# Antibody Fv mutants against the BamA POTRA domain

Target, the POTRA domain of outer membrane protein assembly factor BamA from Neisseria meningitidis serogroup B: PTIGSLNITGAKMLQNDAIKKNLESFGLAQSQYFNQATLNQAVAGLKEEYLGRGKLNIQITPKVTKLARNRVDIDITIDEG

Starting Fv, numbered sequentially along each chain: VH: QVQLVQSGAEVKKPGSSVKVSCKASGGSIRRYSISWVRQAPGQGLEWMGWIHLLFSHINYAQKFQGRVIITADESSNTAYMELNSLKSEDTAVYYCAKSDAGVFTPDDDDPNWGFDIWGQGTMVTVSS VL: DIVLTQTPLSLPVSLGDQASISCRSSQSVVFSDGKSYLHWYLQKPGQSPKLLIYKASNRASGVPDRFSGSGSGTDFTLKISRVEAEDLGVYFCSQYTYAPQITFGAGTKLELK

The predicted pose of the binder on its target:
Amino acid sequence: PTIGSLNITGAKMLQNDAIKKNLESFGLAQSQYFNQATLNQAVAGLKEEYLGRGKLNIQITPKVTKLARNRVDIDITIDEG
Amino acid sequence: QVQLVQSGAEVKKPGSSVKVSCKASGGSIRRYSISWVRQAPGQGLEWMGWIHLLFSHINYAQKFQGRVIITADESSNTAYMELNSLKSEDTAVYYCAKSDAGVFTPDDDDPNWGFDIWGQGTMVTVSS
Amino acid sequence: DIVLTQTPLSLPVSLGDQASISCRSSQSVVFSDGKSYLHWYLQKPGQSPKLLIYKASNRASGVPDRFSGSGSGTDFTLKISRVEAEDLGVYFCSQYTYAPQITFGAGTKLELK
Repeated sequence: PTIGSLNITGAKMLQNDAIKKNLESFGLAQSQYFNQATLNQAVAGLKEEYLGRGKLNIQITPKVTKLARNRVDIDITIDEG
Repeated sequence: QVQLVQSGAEVKKPGSSVKVSCKASGGSIRRYSISWVRQAPGQGLEWMGWIHLLFSHINYAQKFQGRVIITADESSNTAYMELNSLKSEDTAVYYCAKSDAGVFTPDDDDPNWGFDIWGQGTMVTVSS
Repeated sequence: DIVLTQTPLSLPVSLGDQASISCRSSQSVVFSDGKSYLHWYLQKPGQSPKLLIYKASNRASGVPDRFSGSGSGTDFTLKISRVEAEDLGVYFCSQYTYAPQITFGAGTKLELK
């Protein structure tokens, strides 16, 4: 499937738009092919970034929603604790 | 300060492969994107692909898809680029370069995404 | 692919001249944050490229203020207010706004008349 949208919410220490830009640069962007492994690795790397900044209770929850025409929307909710 | 030091020049026959190394010092390659860029004699710069270990992300330019393999070894802090099925047109200087893509710096959450540190280059000559 | 067209390809100057180099992209390089991800590099003879300007107008660390970048969207300009001998070499523009690729302009050779 291809990606319809990527949305990031909940960041306070980091900026939601900065996170979105970084993940889009890795291919999690509109019209690119969706790869679940890429999403999983992005979430893990983002969690490591928060842990390195002292956010030990970080929770990052991805949600992938199937859309028409073999597309997906990606919503990533960040709870910095 | 990050520095990138590349392996030495190589002379190769057509049809063979070359593997160029790029050793980082002054920082961990796990937290940066490492790109490979080549420059044929008298020509411009051509991006080949990149690797970002923290996000486990590898990406190749379409032209090199299927011929290039980019890897990294975190324990030796070294990135590698292997180019297979060499042709005379692959004669070039091969550079590794780092960018801040995927890095959130304390003084700016908006990294510059330019290639701010480059290796010295590795000349690869493919002679028939 | 986003094609970057640099003009001129060769720019002969005298020391002390103002120099102006253009880079035009075939598509917008404006990203979701409203900024243009267009960068400039200088490659001196026998050396690796060095970053001069990032995101259209920001000077990289250690770059003299005689270098300035401007433009947004598709049309970009690098200016050198007073050319010095150390500024001679080839200038490349580059963009990074879309996975999976990064592209470079063909280069502009800044050389003495």

All structures and binding changes reported here are predicted, not measured.

## 1. Mutant one

Heavy-chain R30K/light-chain S32T is predicted to be roughly neutral. Lys30 keeps the salt bridge that arginine makes with target Glu48. Thr32 hydrogen-bonds to target Glu24, which serine only grazes, but the pair brings no clear benefit. The starting design remains the incumbent.

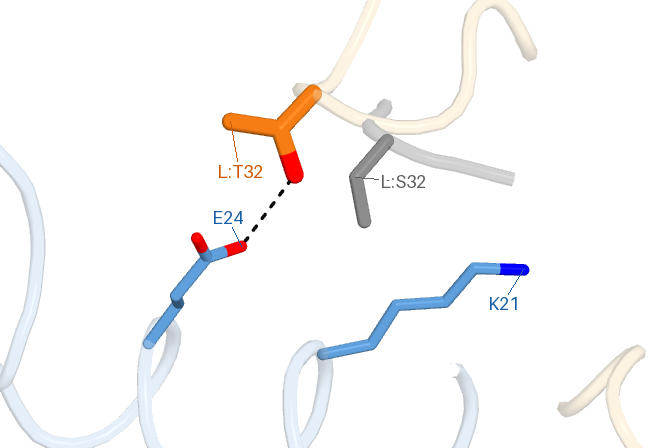
Light-chain S32T near target Lys21 and Glu24, with the old side chain gray, the new one orange and target residues blue. In every panel, a dashed line is a polar contact in that particular model; some don't hold up in repeat predictions, and the text doesn't count them.

## 2. Mutant two

Heavy-chain L54F/F104Y is predicted to bind worse. In the incumbent, Leu54 lies against target Gly45 and Glu48, and Phe104 sits among target Leu14, Ile19, Asn22, Leu46 and Glu49. That partly hydrophobic pocket may disfavor a hydroxyl, but the mutant cannot be placed reliably, so the cause is uncertain.

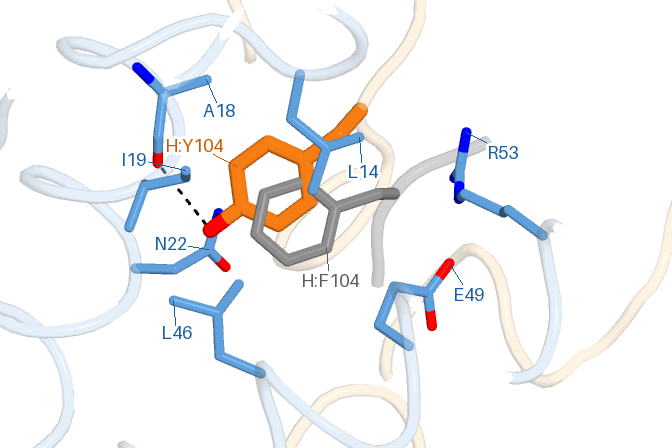
Heavy-chain F104Y amid target Leu14, Ile19, Asn22, Leu46 and Glu49.

## 3. Mutant three

With heavy-chain G102P/light-chain Y96W, the hold on the target is expected to loosen. The Gly102 backbone hydrogen-bonds to target Asn22, and Tyr96 to the backbone of target Ser25. Proline lacks an amide hydrogen and tryptophan lacks a hydroxyl, so either bond could suffer, although the mutant's geometry is unresolved.

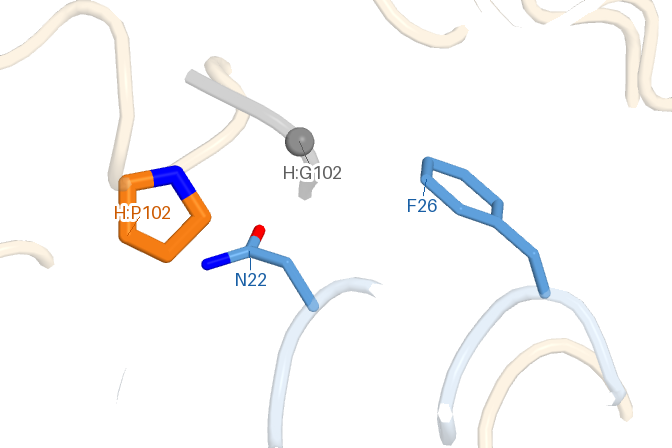
Heavy-chain G102P, laid onto the earlier design's pose, near target Asn22 and Phe26.

## 4. Mutant four

Heavy-chain L54K/P106E gives a large predicted gain. Like leucine, Lys54 rests against target Glu48, but it also forms a salt bridge with target Glu49, which heavy-chain Arg31 gives up. Position 106 only skirts target Arg53 before and after, and the heavy-chain Phe104 backbone loses its bond to that arginine.

Both replacements put a charge near an opposite one, which plausibly helps, though their shares cannot be separated. This mutant becomes the incumbent.

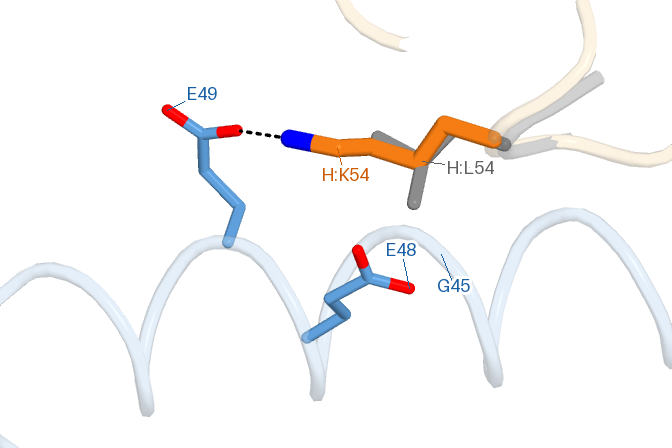
Heavy-chain L54K beside target Gly45, Glu48 and Glu49.

## 5. Mutant five

For heavy-chain F55D/light-chain Y37L, predicted binding is far worse. Phe55 covers target Asn22, Phe26, Ala42 and Gly45, whereas Tyr37 only brushes target Lys21. A small, charged aspartate probably suits this largely nonpolar patch poorly, but no dependable model of the complex confirms it.

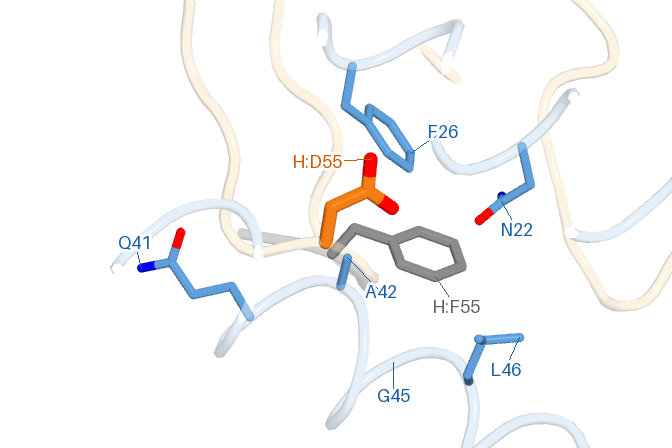
Heavy-chain F55D, laid onto the earlier design's pose, near target Phe26, Ala42 and Gly45.

## 6. Mutant six

With heavy-chain F55R/light-chain D33G, the modelled hold loosens greatly. The binder shifts, and Arg55 leaves target Ala42 and Gly45 to hydrogen-bond with target Ser25. Gly33 trades aspartate's salt bridge with target Lys21 for a backbone bond to target Asp17.

Heavy-chain Trp50 and His52 also lose target Phe26, and heavy-chain Arg30 loses its bridge to target Glu48. The new polar contacts apparently cannot compensate.

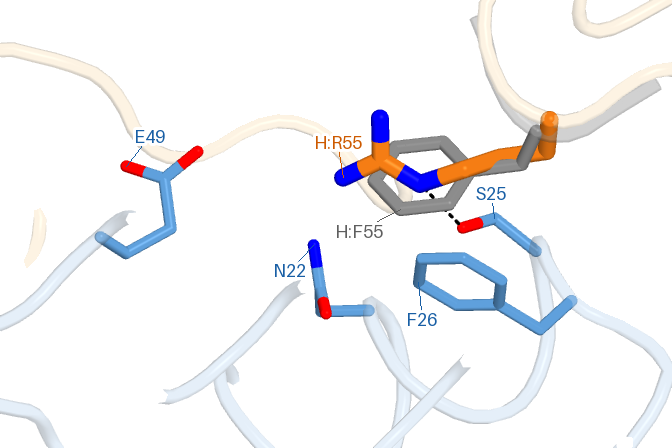
Heavy-chain F55R, with the old binder laid onto the new pose, near target Asn22, Ser25, Phe26 and Glu49.

## 7. Mutant seven

Heavy-chain E106W/light-chain Y98V gives a large predicted loss. Tryptophan removes a negative charge near target Arg53, and valine shortens a side chain that rests against target Ala29. These modest contacts do not explain the size of the loss, and the mutant's placement is uncertain.

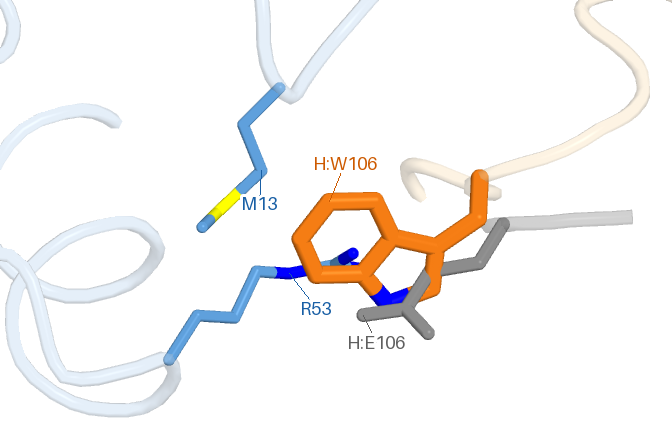
Heavy-chain E106W near target Met13 and Arg53.

## 8. Mutant eight

Heavy-chain H57F/A101V is predicted to bind better. Phe57 gives up histidine's hydrogen bond to the target Phe26 backbone but keeps contact with that residue and extends to target Thr38, Gln41 and Ala42. Val101 also reaches Phe26, whereas alanine only grazes target Ser25. The heavy-chain Phe104 backbone regains its bond to target Arg53.

Fuller nonpolar burial of Phe26 may outweigh the lost hydrogen bond. Both replacements pass into the new incumbent.

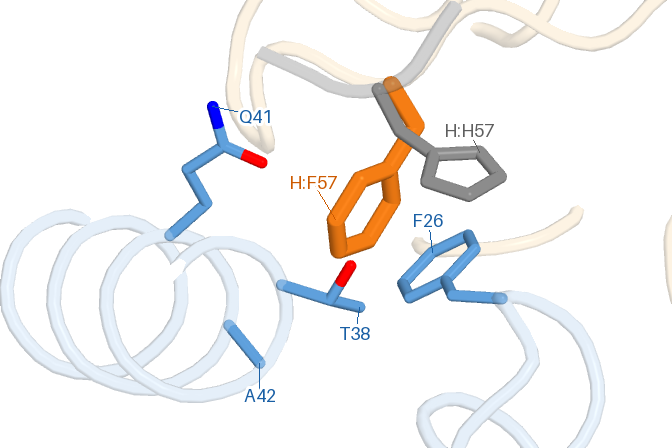
Heavy-chain H57F against target Phe26, Thr38, Gln41 and Ala42.

## 9. Mutant nine

With heavy-chain W50F/F55Y, the hold is expected to weaken sharply. Phe50 still meets target Phe26, and Tyr55 still meets target Phe26, Ala42 and Gly45, though heavy-chain Trp113 loses target Asn22. Such similar contacts leave the result largely unexplained. A smaller ring at 50 or a buried hydroxyl at 55 could be responsible.

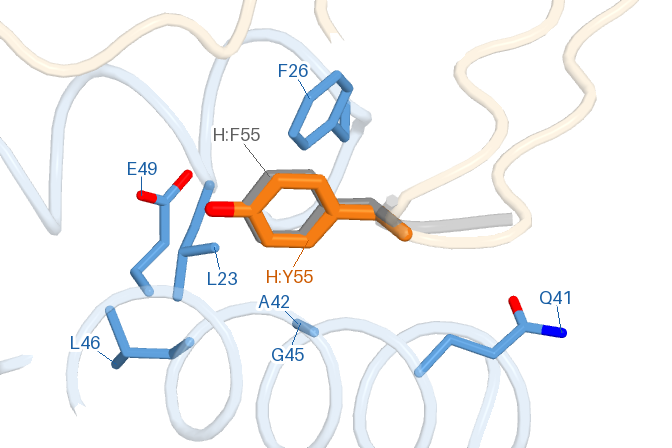
Heavy-chain F55Y near target Leu23, Phe26, Ala42, Gly45 and Leu46.

## 10. Mutant ten

For heavy-chain R30P/S56L, the prediction is a large loss. Pro30 forfeits the salt bridge with target Glu48 and makes no stable contact in its place. Leu56, despite its size, engages target Gln41 less than serine does. The missing charge is a plausible cause, since lysine at 30 was tolerated, but proline may also distort the loop.

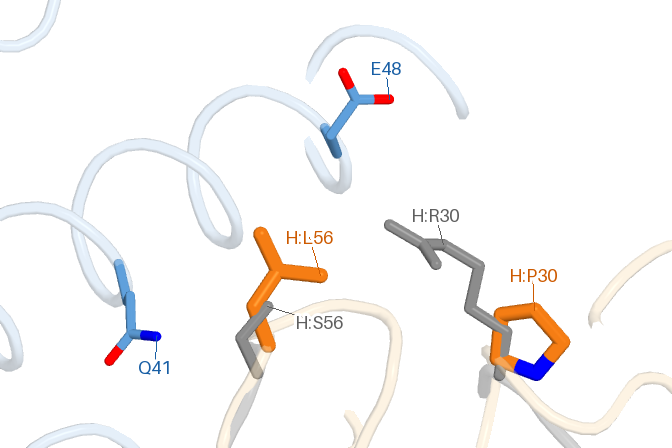
Heavy-chain S56L/R30P near target Gln41 and Glu48.

## 11. Mutant eleven

Heavy-chain D107N/light-chain T97D is expected to bind better. Neither position has a persistent target contact before or after. Elsewhere, the backbones of heavy-chain Ser56 and light-chain Ser32 gain hydrogen bonds to target Gln41 and Glu24, respectively, and light-chain Tyr98 meets target Gln32, while some packing is lost.

The effect seems indirect, perhaps through loop shape or the relocation of a negative charge. This mutant becomes the incumbent.

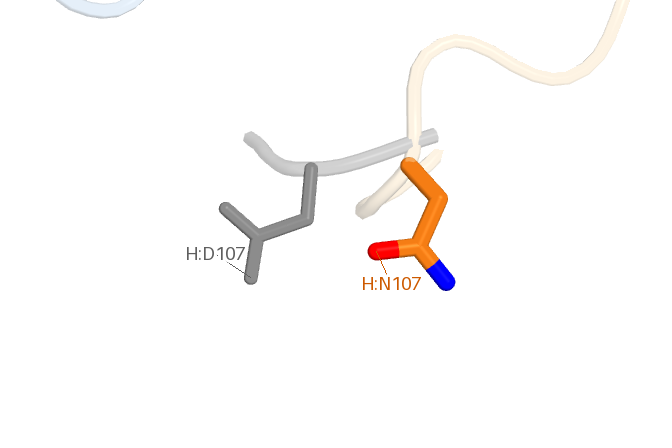
Heavy-chain D107N, with no target residue close enough to be drawn.

## 12. Mutant twelve

With light-chain A56V/Y98P, the predicted hold loosens. Position 56 stays clear of the target, while Pro98 only skims target Gln32, against which tyrosine rests. Light-chain Pro100 loses target Phe26, light-chain Ser32 loses its backbone bond to target Glu24, and light-chain Lys35 comes near the like-charged target Lys21. This spread suggests disturbed light-chain loops.

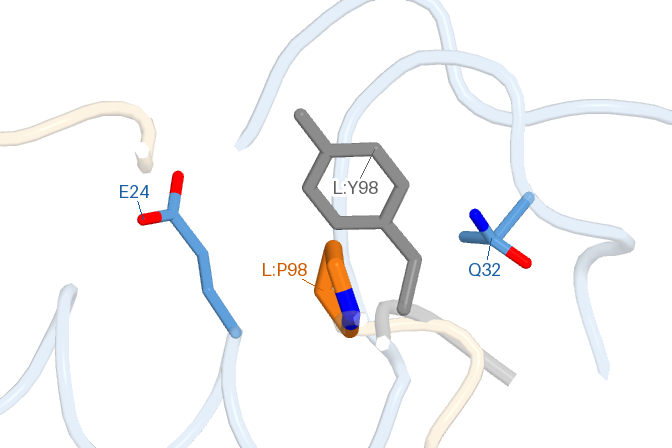
Light-chain Y98P near target Glu24 and Gln32.

## 13. Mutant thirteen

Heavy-chain S56E/light-chain S32D gives a predicted loss. Glu56 keeps the backbone hydrogen bond to target Gln41. Asp32, however, gives up serine's contact with target Lys20 and its hydrogen bonds to target Glu24, placing a negative charge beside that glutamate. Repulsion is a reasonable inference, consistent with the earlier tolerance of uncharged threonine.

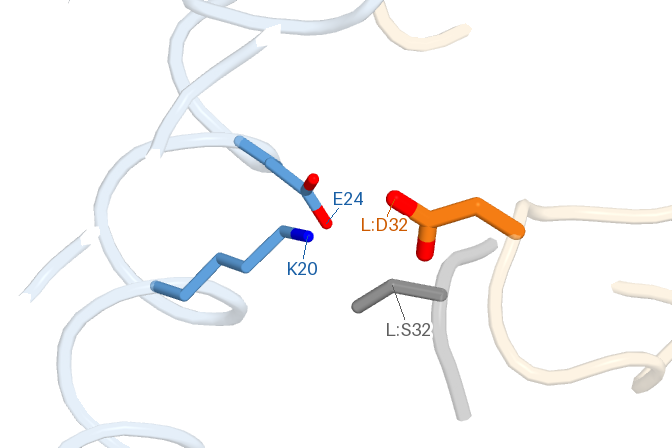
Light-chain S32D beside target Lys20 and Glu24.

## 14. Mutant fourteen

Heavy-chain K54L/F57H, which restores the starting residues, is predicted to bind worse. Leu54 keeps contact with target Gly45 and Glu48 but cedes the target Glu49 salt bridge to heavy-chain Arg31. His57 recovers its bond to the target Phe26 backbone but loses target Thr38. Heavy-chain Asp110 also loses a bridge to target Lys21.

The result supports Lys54 and Phe57 as a pair without separating their contributions.

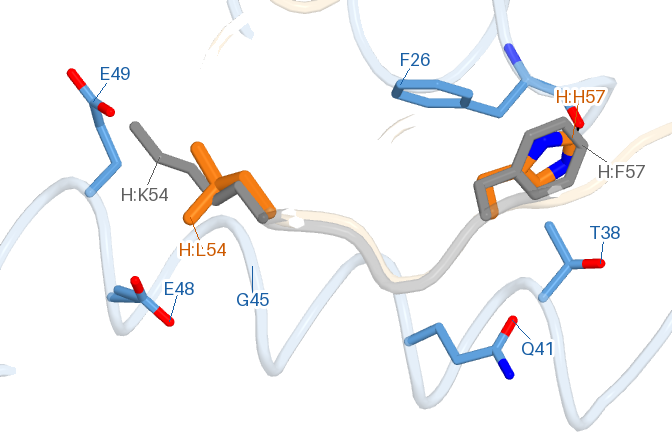
Heavy-chain F57H/K54L near target Phe26, Thr38, Gly45, Glu48 and Glu49.

## 15. Mutant fifteen

With heavy-chain R30Y/light-chain F31P, the hold is expected to loosen markedly. Tyr30 still lies against target Glu48, but a hydrogen bond replaces the salt bridge. Pro31 loses phenylalanine's contact with target Glu24, and heavy-chain Trp50 disengages from target Phe26. A positive charge at 30 again appears useful, though proline may account for much of the loss.

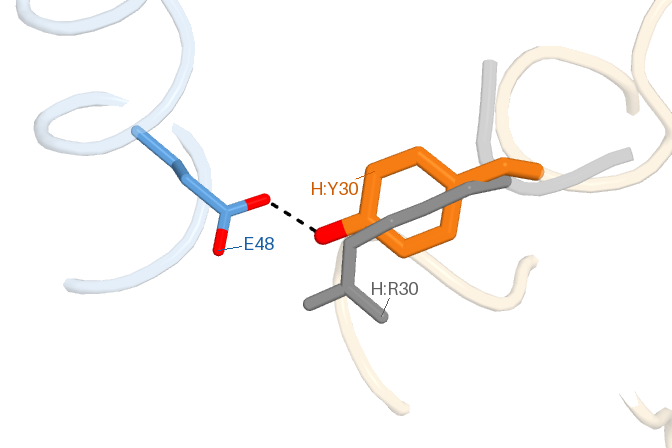
Heavy-chain R30Y beside target Glu48.

## 16. Mutant sixteen

Heavy-chain F55W/W113H gives a large predicted loss. Trp55 keeps phenylalanine's contacts and also reaches target Leu23 and Leu46, whereas His113 loses tryptophan's contacts with target Lys21 and Ser25. Either the added contact at 55 fails to offset the loss at 113, or the larger ring is itself a poor fit.

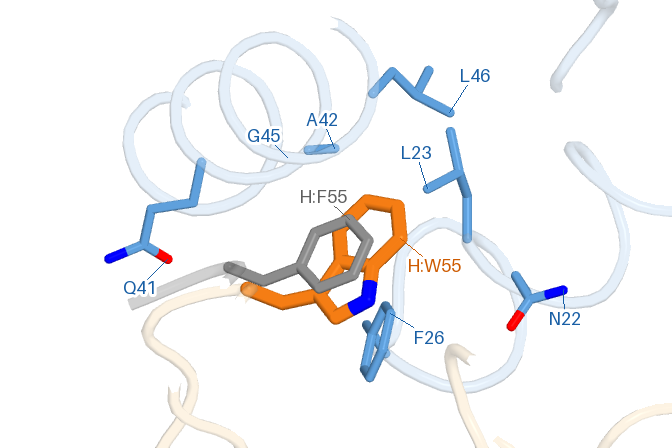
Heavy-chain F55W near target Leu23, Phe26, Ala42, Gly45 and Leu46.

## Final design and target preferences

Mutant eleven is the best design overall, with a confidently modelled interface and far better predicted binding than the start. It carries heavy-chain L54K/H57F/A101V/P106E/D107N and light-chain T97D.

Final sequence: VH: QVQLVQSGAEVKKPGSSVKVSCKASGGSIRRYSISWVRQAPGQGLEWMGWIHLKFSFINYAQKFQGRVIITADESSNTAYMELNSLKSEDTAVYYCAKSDVGVFTENDDDPNWGFDIWGQGTMVTVSS VL: DIVLTQTPLSLPVSLGDQASISCRSSQSVVFSDGKSYLHWYLQKPGQSPKLLIYKASNRASGVPDRFSGSGSGTDFTLKISRVEAEDLGVYFCSQYDYAPQITFGAGTKLELK

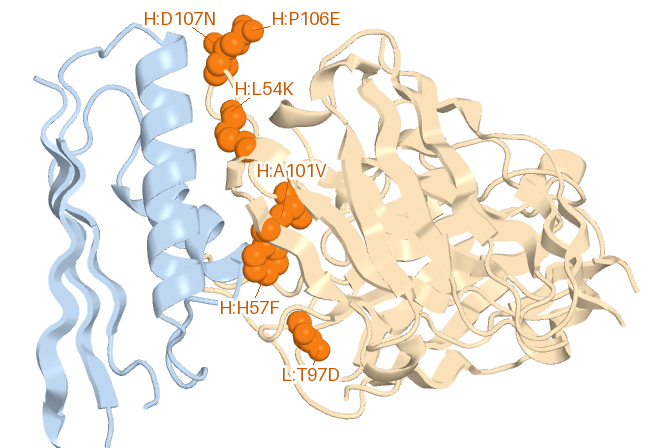
The final complex, with the target pale blue, the binder pale orange and side chains that differ from the start as orange spheres.

Replacements were made in pairs, so preferences at single positions are inferences. The predictions favor a nonpolar cluster around target Phe26, built from heavy-chain Trp50, Phe55, Phe57 and Val101 and light-chain Pro100. They also favor keeping heavy-chain Phe104 in the pocket by target Leu14, Ile19 and Leu46, and heavy-chain Trp113 against target Lys21 and Ser25.

Around these contacts, the models prefer complementary charge: arginine or lysine at heavy-chain 30 for target Glu48, lysine at heavy-chain 54 for target Glu49, and aspartate at light-chain 33 and heavy-chain 110 for target Lys21. A small hydroxyl side chain at light-chain 32 suits target Glu24, while heavy-chain Gly102 and light-chain Tyr96 supply hydrogen bonds to target Asn22 and Ser25.

The predictions argue against a negative charge beside target Glu24, new prolines at contacting loop positions, and replacing heavy-chain Phe55, since every mutant that does so, even with another aromatic residue, fares far worse.